Designing a minibinder against a bacterial GCN5-related N-acetyltransferase

The site on this bacterial GCN5-related N-acetyltransferase posed a problem of mixed chemistry. Its strands presented nonpolar side chains, while neighboring loops carried acids and amides. A binder had to shield the former from water without leaving the latter short of polar partners.

The target sequence was: MITLIKPSLHLEPEYLDYVSEWQESGESIVPSVVSKTFLPLEDFLEEQEQEERVAPTNWVTHSTYWLYDGETIVGAVNFRHDLNDQLQQVGGHIGYGIRPSARNKGYATEGLRQALEFARKRGLAFVLITCSADNTASGRVILTNGGQEIESYIKEDGTRVRRFIIPL

The starting design, a helical minibinder of 83 residues, was: MKLTPQQKKQALSIRNFLKQQLEKKGKVSESNYKIYASLAKILLKKKGFDTSGLTLEVFKEILKSKSDEDFLKKFEKFYKKAR

The predicted pose of the binder on its target:
């Protein structure tokens, strides 16, 4: 059973293991907020607490969670509390990612389901979620959580971003 | 085609909800209107409405309504045209 938890120093060994796996995979860490691995964890946590209350320059307030199974950090979720112009096109309200070794176990689907509860408690009318068109697994996760596809966004380089609305 | 009393209540509820959400944003961009038009289609479809005629332009016109009665008149007009 996995749970979305607030990041904490008590889990620093688990965090370092999590980051190490992403780095060894050669993949970029998703969600991108968690890619700040150059910061000591304590500094990252302080930054996340501040940004949860006060929007960074040209951004929105947001919350970051770890997906935790009781032993391992299997993934992370970033919940953006509002949408700026960029987030309406790419990124949306909720970004998530699962570490390579933990994929295909339903963790993304359950993580998104729990993130939607946070969005409901915050009073959001809907959640916008996006994924790259070639990421069929992420599309299935969103659809399983009640996503209804809307018009895609086409980046300047021609790549297609699928966009979904989940009414709350 | 005329809306039933239940359909009128449902359409009003959705319109008022969307108007309230847009008012919270203050300044509304073209991109905002596109997102909320898509949300309107989704919410209306869930209530059994045919949304094929609900273009962005129609959506903006409906949101400019001054009263519940004005909205229902505009919505019923566009709903009839779409069919």
């Amino acid at each position: 059973m996995i749970t979305l938890i607030k990041p904490s120093l008590h889990l620093e060994p688990e965090y370092l293991d999590y980051v190490s796996e992403w780095q060894e995979s050669g993949e970029s860490i998703v969600p991108s907020v968690v890619s700040k691995t150059f910061l000591p964890l304590e500094d990252f946590l302080e930054e996340q607490e501040q940004e949860e209350r006060v929007a960074p320059t040209n951004w929105v307030t947001h919350s970051t969670y770890w997906l935790y199974d009781g032993e391992t950090i299997v993934g992370a979720v970033n919940f953006r509390h509002d949408l700026n112009d960029q987030l309406q096109q790419v990124g949306g309200h909720i970004g998530y990612g699962i570490r390579p070794s933990a994929r295909n176990k339903g963790y993304a689907t359950e993580g998104l389901r729990q993130a939607l509860e946070f969005a409901r408690k915050r009073g959001l009318a809907f959640v916008l979620i996006t994924c790259s068109a070639d990421n069929t697994a992420s599309g299935r996760v969103i659809l399983t959580n009640g996503g209804q596809e809307i018009e895609s966004y086409i980046k300047e380089d021609g790549t297609r971003v699928r966009r979904f609305i989940i009414p709350l | 085609m005329k809306l039933t009393p239940q359909q009128k209540k449902q359409a009003l509820s959705i319109r008022n909800f969307l108007k309230q959400q847009l008012e919270k944003k203050g300044k509304v961009s073209e991109s905002n209107y596109k997102i909320y038009a898509s949300l309107a289609k989704i919410l209306l479809k869930k209530k059994g409405f045919d949304t094929s005629g609900l273009t962005l332009e129609v959506f903006k016109e409906i949101l400019k309504s001054k009263s519940d009665e004005d909205f229902l008149k505009k919505f019923e007009k566009f709903y009839k045209k779409a069919r």

All structures and binding outcomes here were predicted by computer, and none was measured.

At the start, the binder's first helix laid Phe17 and Gln21 against target Ala125, and its Lys25 formed a salt bridge with target Asp82. On the second helix, Ser31 and Asn32 hydrogen-bonded to target Gln88, while Ile35, Tyr36, Ser38, Leu39 and Ile42 covered a target patch that included Phe126, Ile150, Ile165 and Pro167. Each variant was made from, and compared with, the parent sequence, meaning the best binder so far.

With S38E installed, the design was predicted to be a superior binder, and it became the parent sequence. Both serine and glutamate rested on target Ile150, but glutamate's longer stem may have covered it better while leaving the charge in water. Elsewhere, binder Ser31 gained a hydrogen bond to target Asp85, and binder Leu39 lost contact with target Ile165.

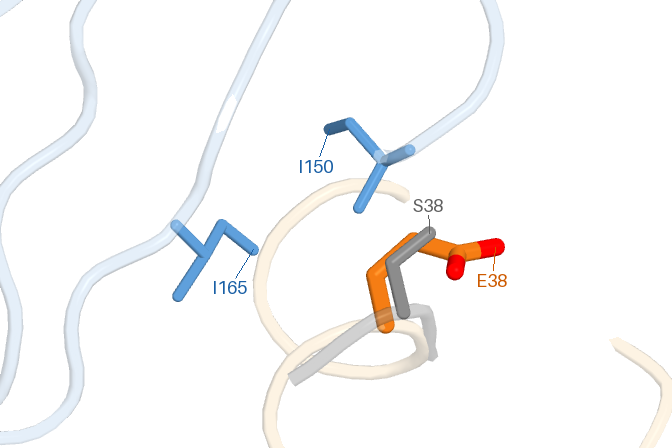
S38E beside target Ile150 and Ile165, with the old side chain in gray, the new one in orange and target residues in blue. Dashes in these pictures mark polar contacts in a single prediction; the text counts only contacts that most of the models share.

When E38R/L43M went ahead, the parent sequence remained by far the better predicted binder. In the parent's second helix, Glu38 lay on target Ile150 and Leu43 grazed target Pro167. The variant could not be placed reliably on the target, so there were no new contacts to interpret, and neither mutation could be blamed alone.

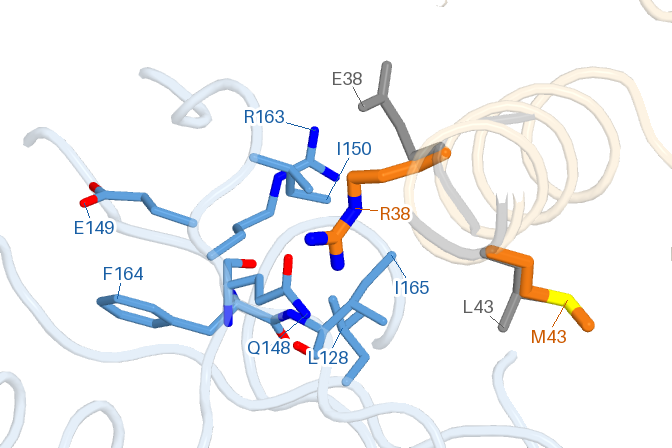
E38R/L43M laid onto the parent's pose, near target residues including Gln148, Ile150, Arg163 and Ile165.

The verdict on K25E was reduced predicted binding, and it was dropped. The salt bridge to target Asp82 disappeared, and glutamate found no lasting partner, plausibly because the two acids repelled each other. Binder Ser31 also lost its bond to target Asp85, although binder Leu39 regained target Ile165.

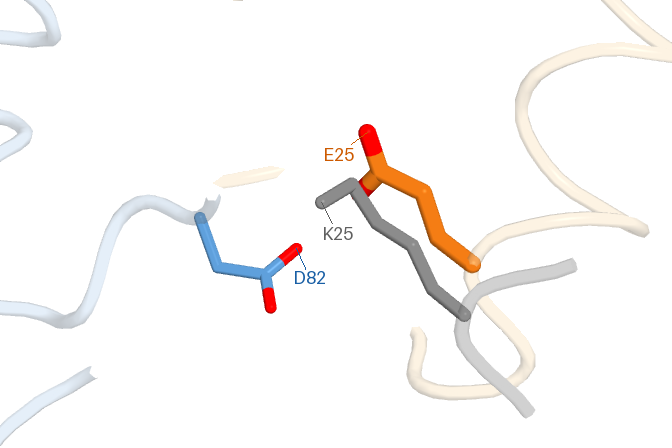
K25E beside target Asp82.

With K25I in place, the design was modelled as an equivalent binder, and lysine stayed. Isoleucine also gave up the bridge to target Asp82 and made no persistent contact instead. Losing that bridge therefore seemed insufficient to explain glutamate's penalty.

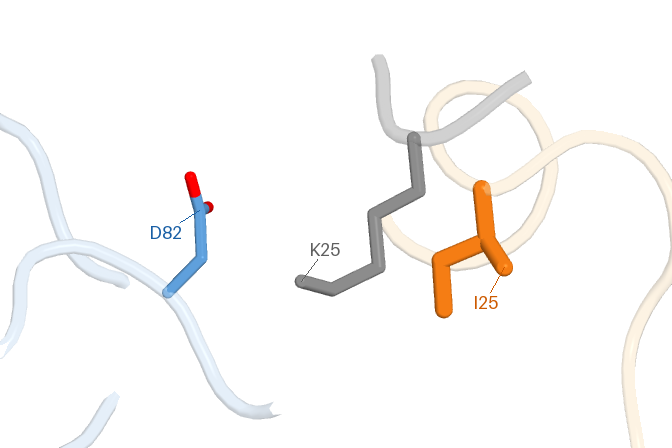
K25I beside target Asp82.

Once F17H/L39Q was made, the parent sequence was still expected to be much the better binder. Binder Phe17 had rested on target Ala125, and binder Leu39 on target Phe126 and Pro167, but the variant had no dependable binding geometry. Both mutations brought polar groups to nonpolar contacts, so the cost of shedding water was a possible cause at either position.

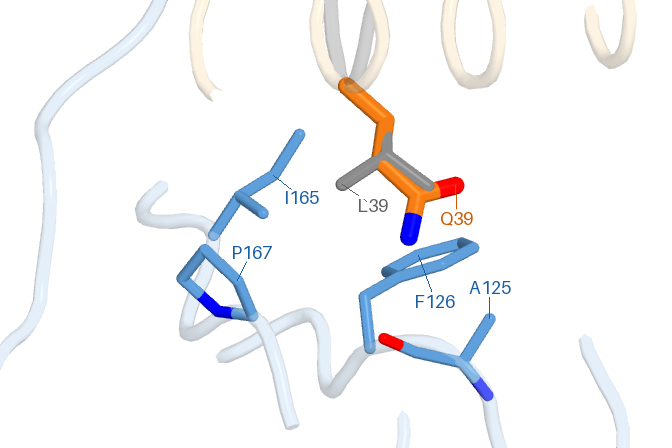
L39Q laid onto the parent's pose, with target Ala125, Phe126, Ile165 and Pro167.

For E38A, the computed verdict was weaker binding, so glutamate was retained. Alanine still touched target Ile150, but the hydrogen bond from binder Ser31 to target Asp85 was lost. Two short side chains had now trailed glutamate, suggesting that reach mattered here.

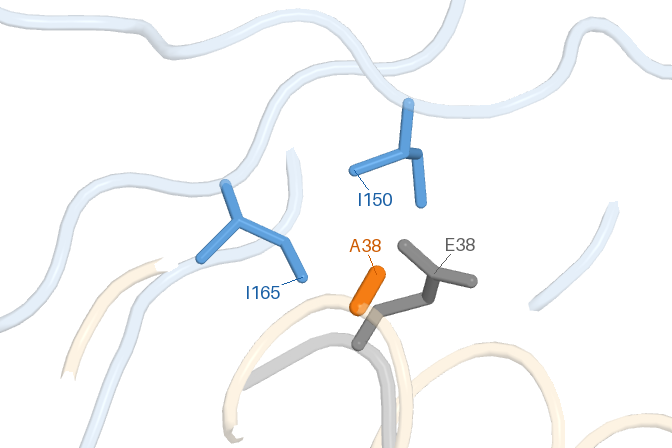
E38A beside target Ile150 and Ile165.

With I35L installed, the design proved a better binder in the prediction, and the mutation was carried forward. Isoleucine had contacted target Gln88 and Phe126, whereas leucine lay against target Phe126 and Leu128. Moving the branch one carbon outward apparently suited this nonpolar surface, even though binder Ser31 lost its bond to target Asp85.

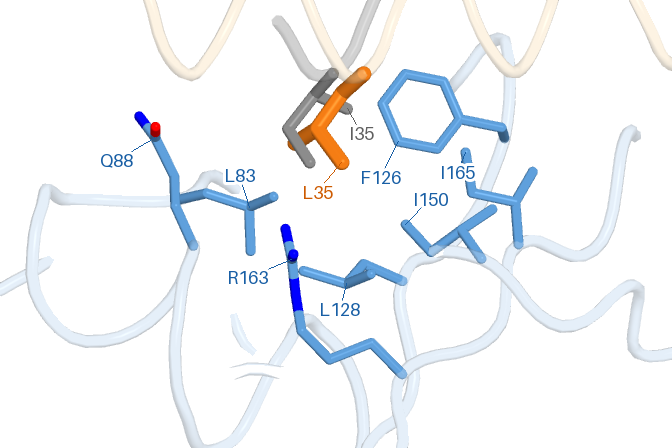
I35L among target residues including Gln88, Phe126 and Leu128.

When K47R went ahead, the parent sequence was matched in predicted binding and was kept. Neither side chain at this second-helix position held a contact with the target, so exchanging one positive residue for another presumably changed little.

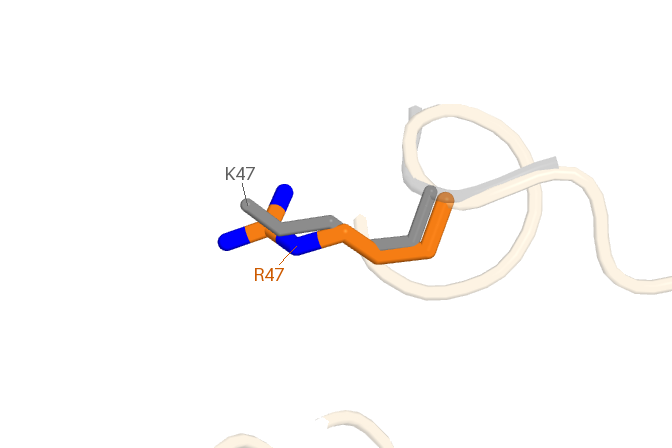
K47R, with no target residue close enough to be drawn.

The verdict on K25M was a fall in modelled binding, and lysine again stayed. Methionine lost the salt bridge to target Asp82 and gained nothing stable in return. Isoleucine had lost the same bridge without penalty, a difference the contacts did not explain.

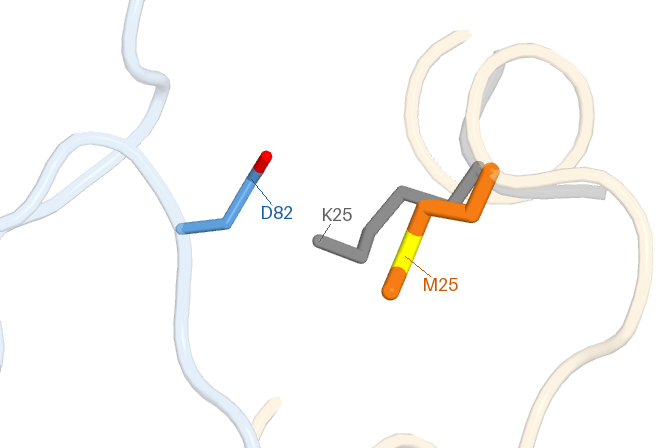
K25M beside target Asp82.

With N32M/Y79L installed, the design was predicted to be a far superior binder, and both mutations entered the parent sequence. Binder Asn32 had by then only brushed target Gln88. Methionine packed against target Leu83 and Gln88 and made a backbone hydrogen bond to the latter, suggesting that a flexible nonpolar chain fitted this partly polar region. Binder position 79, in the fourth helix, had no lasting target contact before or after. Met32 was thus the likelier contributor, though no variant isolated it.

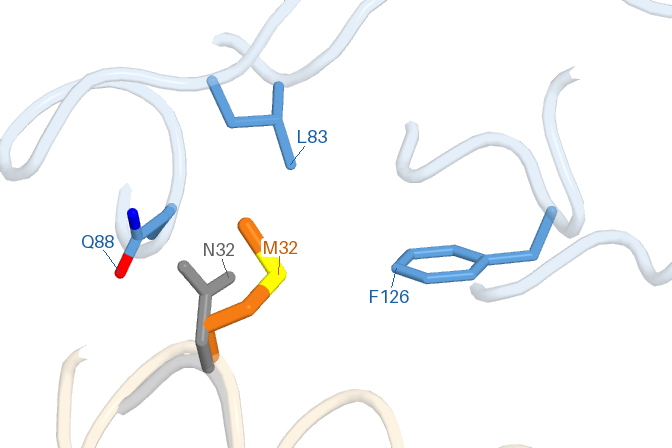
N32M with target Leu83, Gln88 and Phe126.

After L35T/E38M was introduced, the parent sequence stood as the far stronger computed binder. Binder Leu35 had touched target Gln88, Phe126 and Leu128, and binder Glu38 had touched target Ile150, but the variant yielded no trustworthy complex. Threonine is smaller, more polar and less favorable in a helix than leucine, which may have mattered, although its effect could not be separated from methionine's.

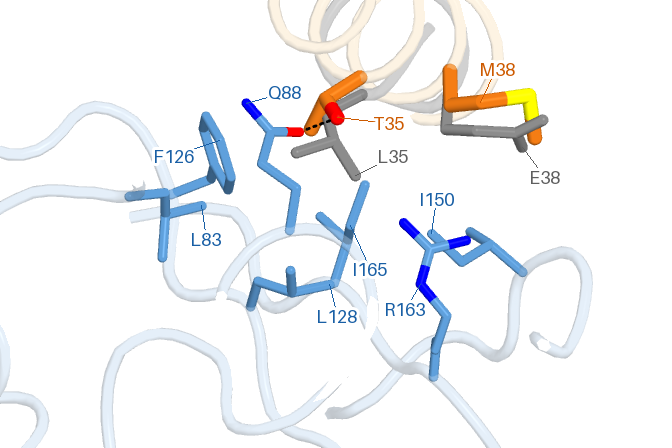
L35T/E38M among target residues including Gln88, Phe126, Leu128 and Ile150.

The verdict on S31G/L39A was improved predicted binding, and the pair was adopted. Glycine gave up serine's hydrogen bond to target Gln88, while alanine kept leucine's contact with target Phe126 but not Pro167. In the binder's first helix, Phe17 gained target Leu124 and Phe126, and Leu18 also reached that ring. In exchange, binder Gln21 left target Ala125, and binder Ser29 and Met32 lost hydrogen bonds to target Gln88. The smaller residues may have let the binder settle differently, trading polar bonds for nonpolar packing, but neither could be credited alone.

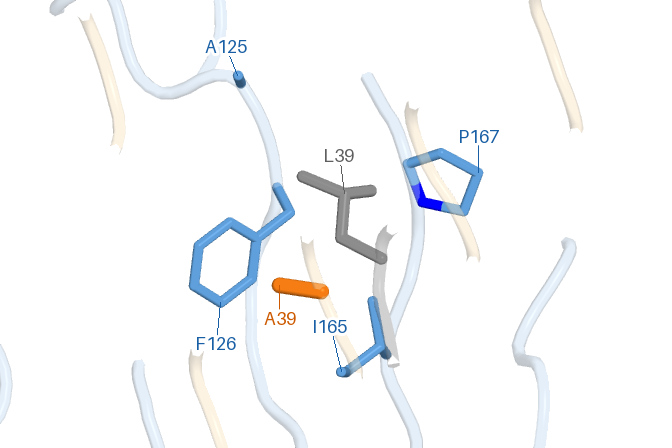
L39A with target Ala125, Phe126, Ile165 and Pro167.

With K24Q in place, the design was expected to bind about equally well, and it was not adopted. This first-helix lysine had only skimmed target Asp82, and glutamine made no sustained contact, so there was apparently little to lose.

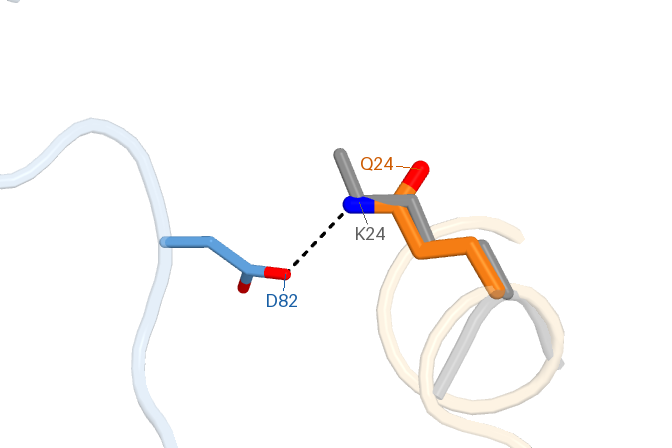
K24Q beside target Asp82.

When E38K went ahead, the variant matched the parent sequence in computed binding, and glutamate remained. Lysine preserved the contact with target Ile150 and added target Ile165. Tolerance of a reversed charge suggested that the carbon stem mattered more than the sign at its tip. Arginine and methionine are also long, but each had been tested only alongside another mutation.

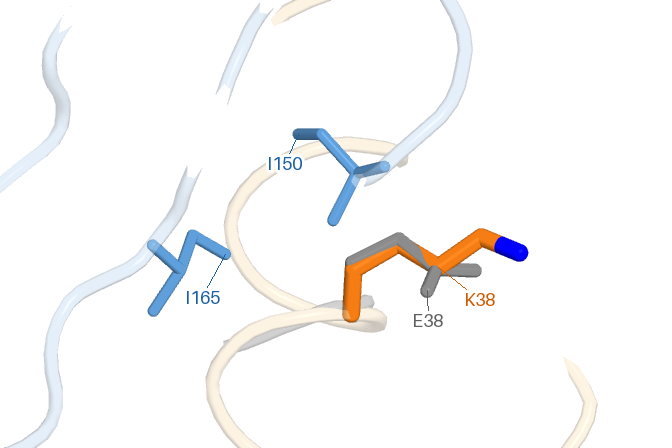
E38K beside target Ile150 and Ile165.

For K25E/G31V, the verdict was sharply reduced predicted binding, and both were discarded. Binder Lys25 had bridged to target Asp82 and hydrogen-bonded to the backbone of target Leu83, whereas glutamate merely grazed target Leu83 and Asn84. Valine made fuller contact with target Gln88 than glycine had, yet binder Leu18, Met32 and Leu35 lost target Phe126, Asn84 and Ile165, respectively. K25E alone had been unfavorable in an earlier parent, and valine's bulk may have compounded the harm by shifting the binder.

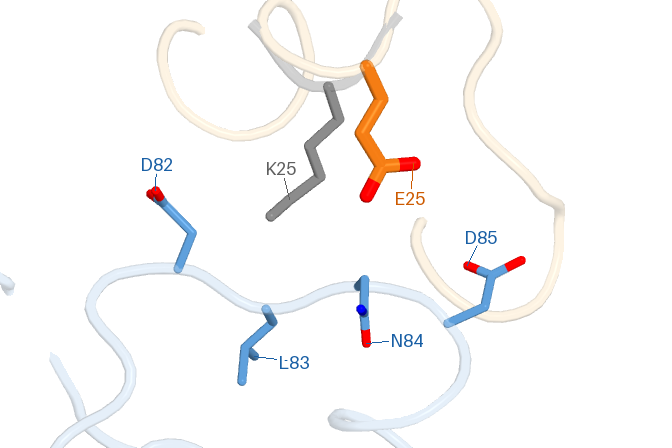
K25E with target Asp82, Leu83, Asn84 and Asp85.

With A39D installed, the design was modelled as a far inferior binder and was set aside. Alanine had sat against target Phe126, and the aspartate variant had no convincing placement. This single mutation suggested that a carboxylate was too costly to bury beside the aromatic ring, in keeping with the earlier pair containing L39Q.

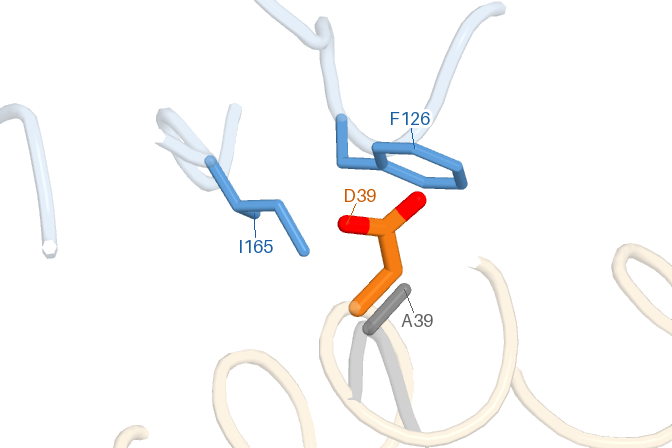
A39D laid onto the parent's pose, with target Phe126 and Ile165.

The best design overall carried S31G/N32M/I35L/S38E/L39A/Y79L. It had a confidently modelled interface and was predicted to bind far better than the starting design.

Its sequence was: MKLTPQQKKQALSIRNFLKQQLEKKGKVSEGMYKLYAEAAKILLKKKGFDTSGLTLEVFKEILKSKSDEDFLKKFEKFLKKAR

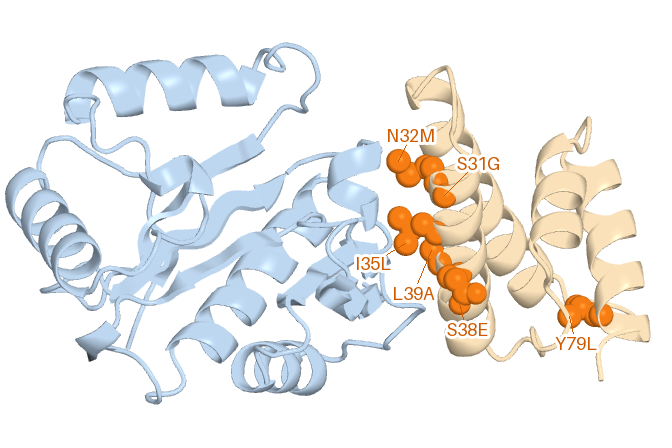
The whole final complex, with the target in pale blue, the binder in pale orange and side chains that differ from the start as orange spheres.

Taken together, the predictions favored a binder that covered the target's nonpolar surface around Phe126, Leu128, Ile165 and Pro167. Binder Phe17, Leu18, Leu35, Tyr36, Ala39, Ile42, Leu43 and Lys46 supplied that cover, with leucine preferred to isoleucine at 35 and small residues at 31 and 39 favored as a pair. They also favored a long side chain with a charged tip, glutamate or lysine, at binder position 38 over target Ile150, and probably methionine at 32 against target Leu83, Asn84 and Gln88. Lysine at binder position 25 complemented target Asp82, although isoleucine had matched it. The clearest things to avoid were acids at binder positions 25 and 39. On the weaker evidence of paired mutations, the predictions also disfavored polar replacements at 17, 35 and 39, added bulk at 31, and the combination E38R/L43M.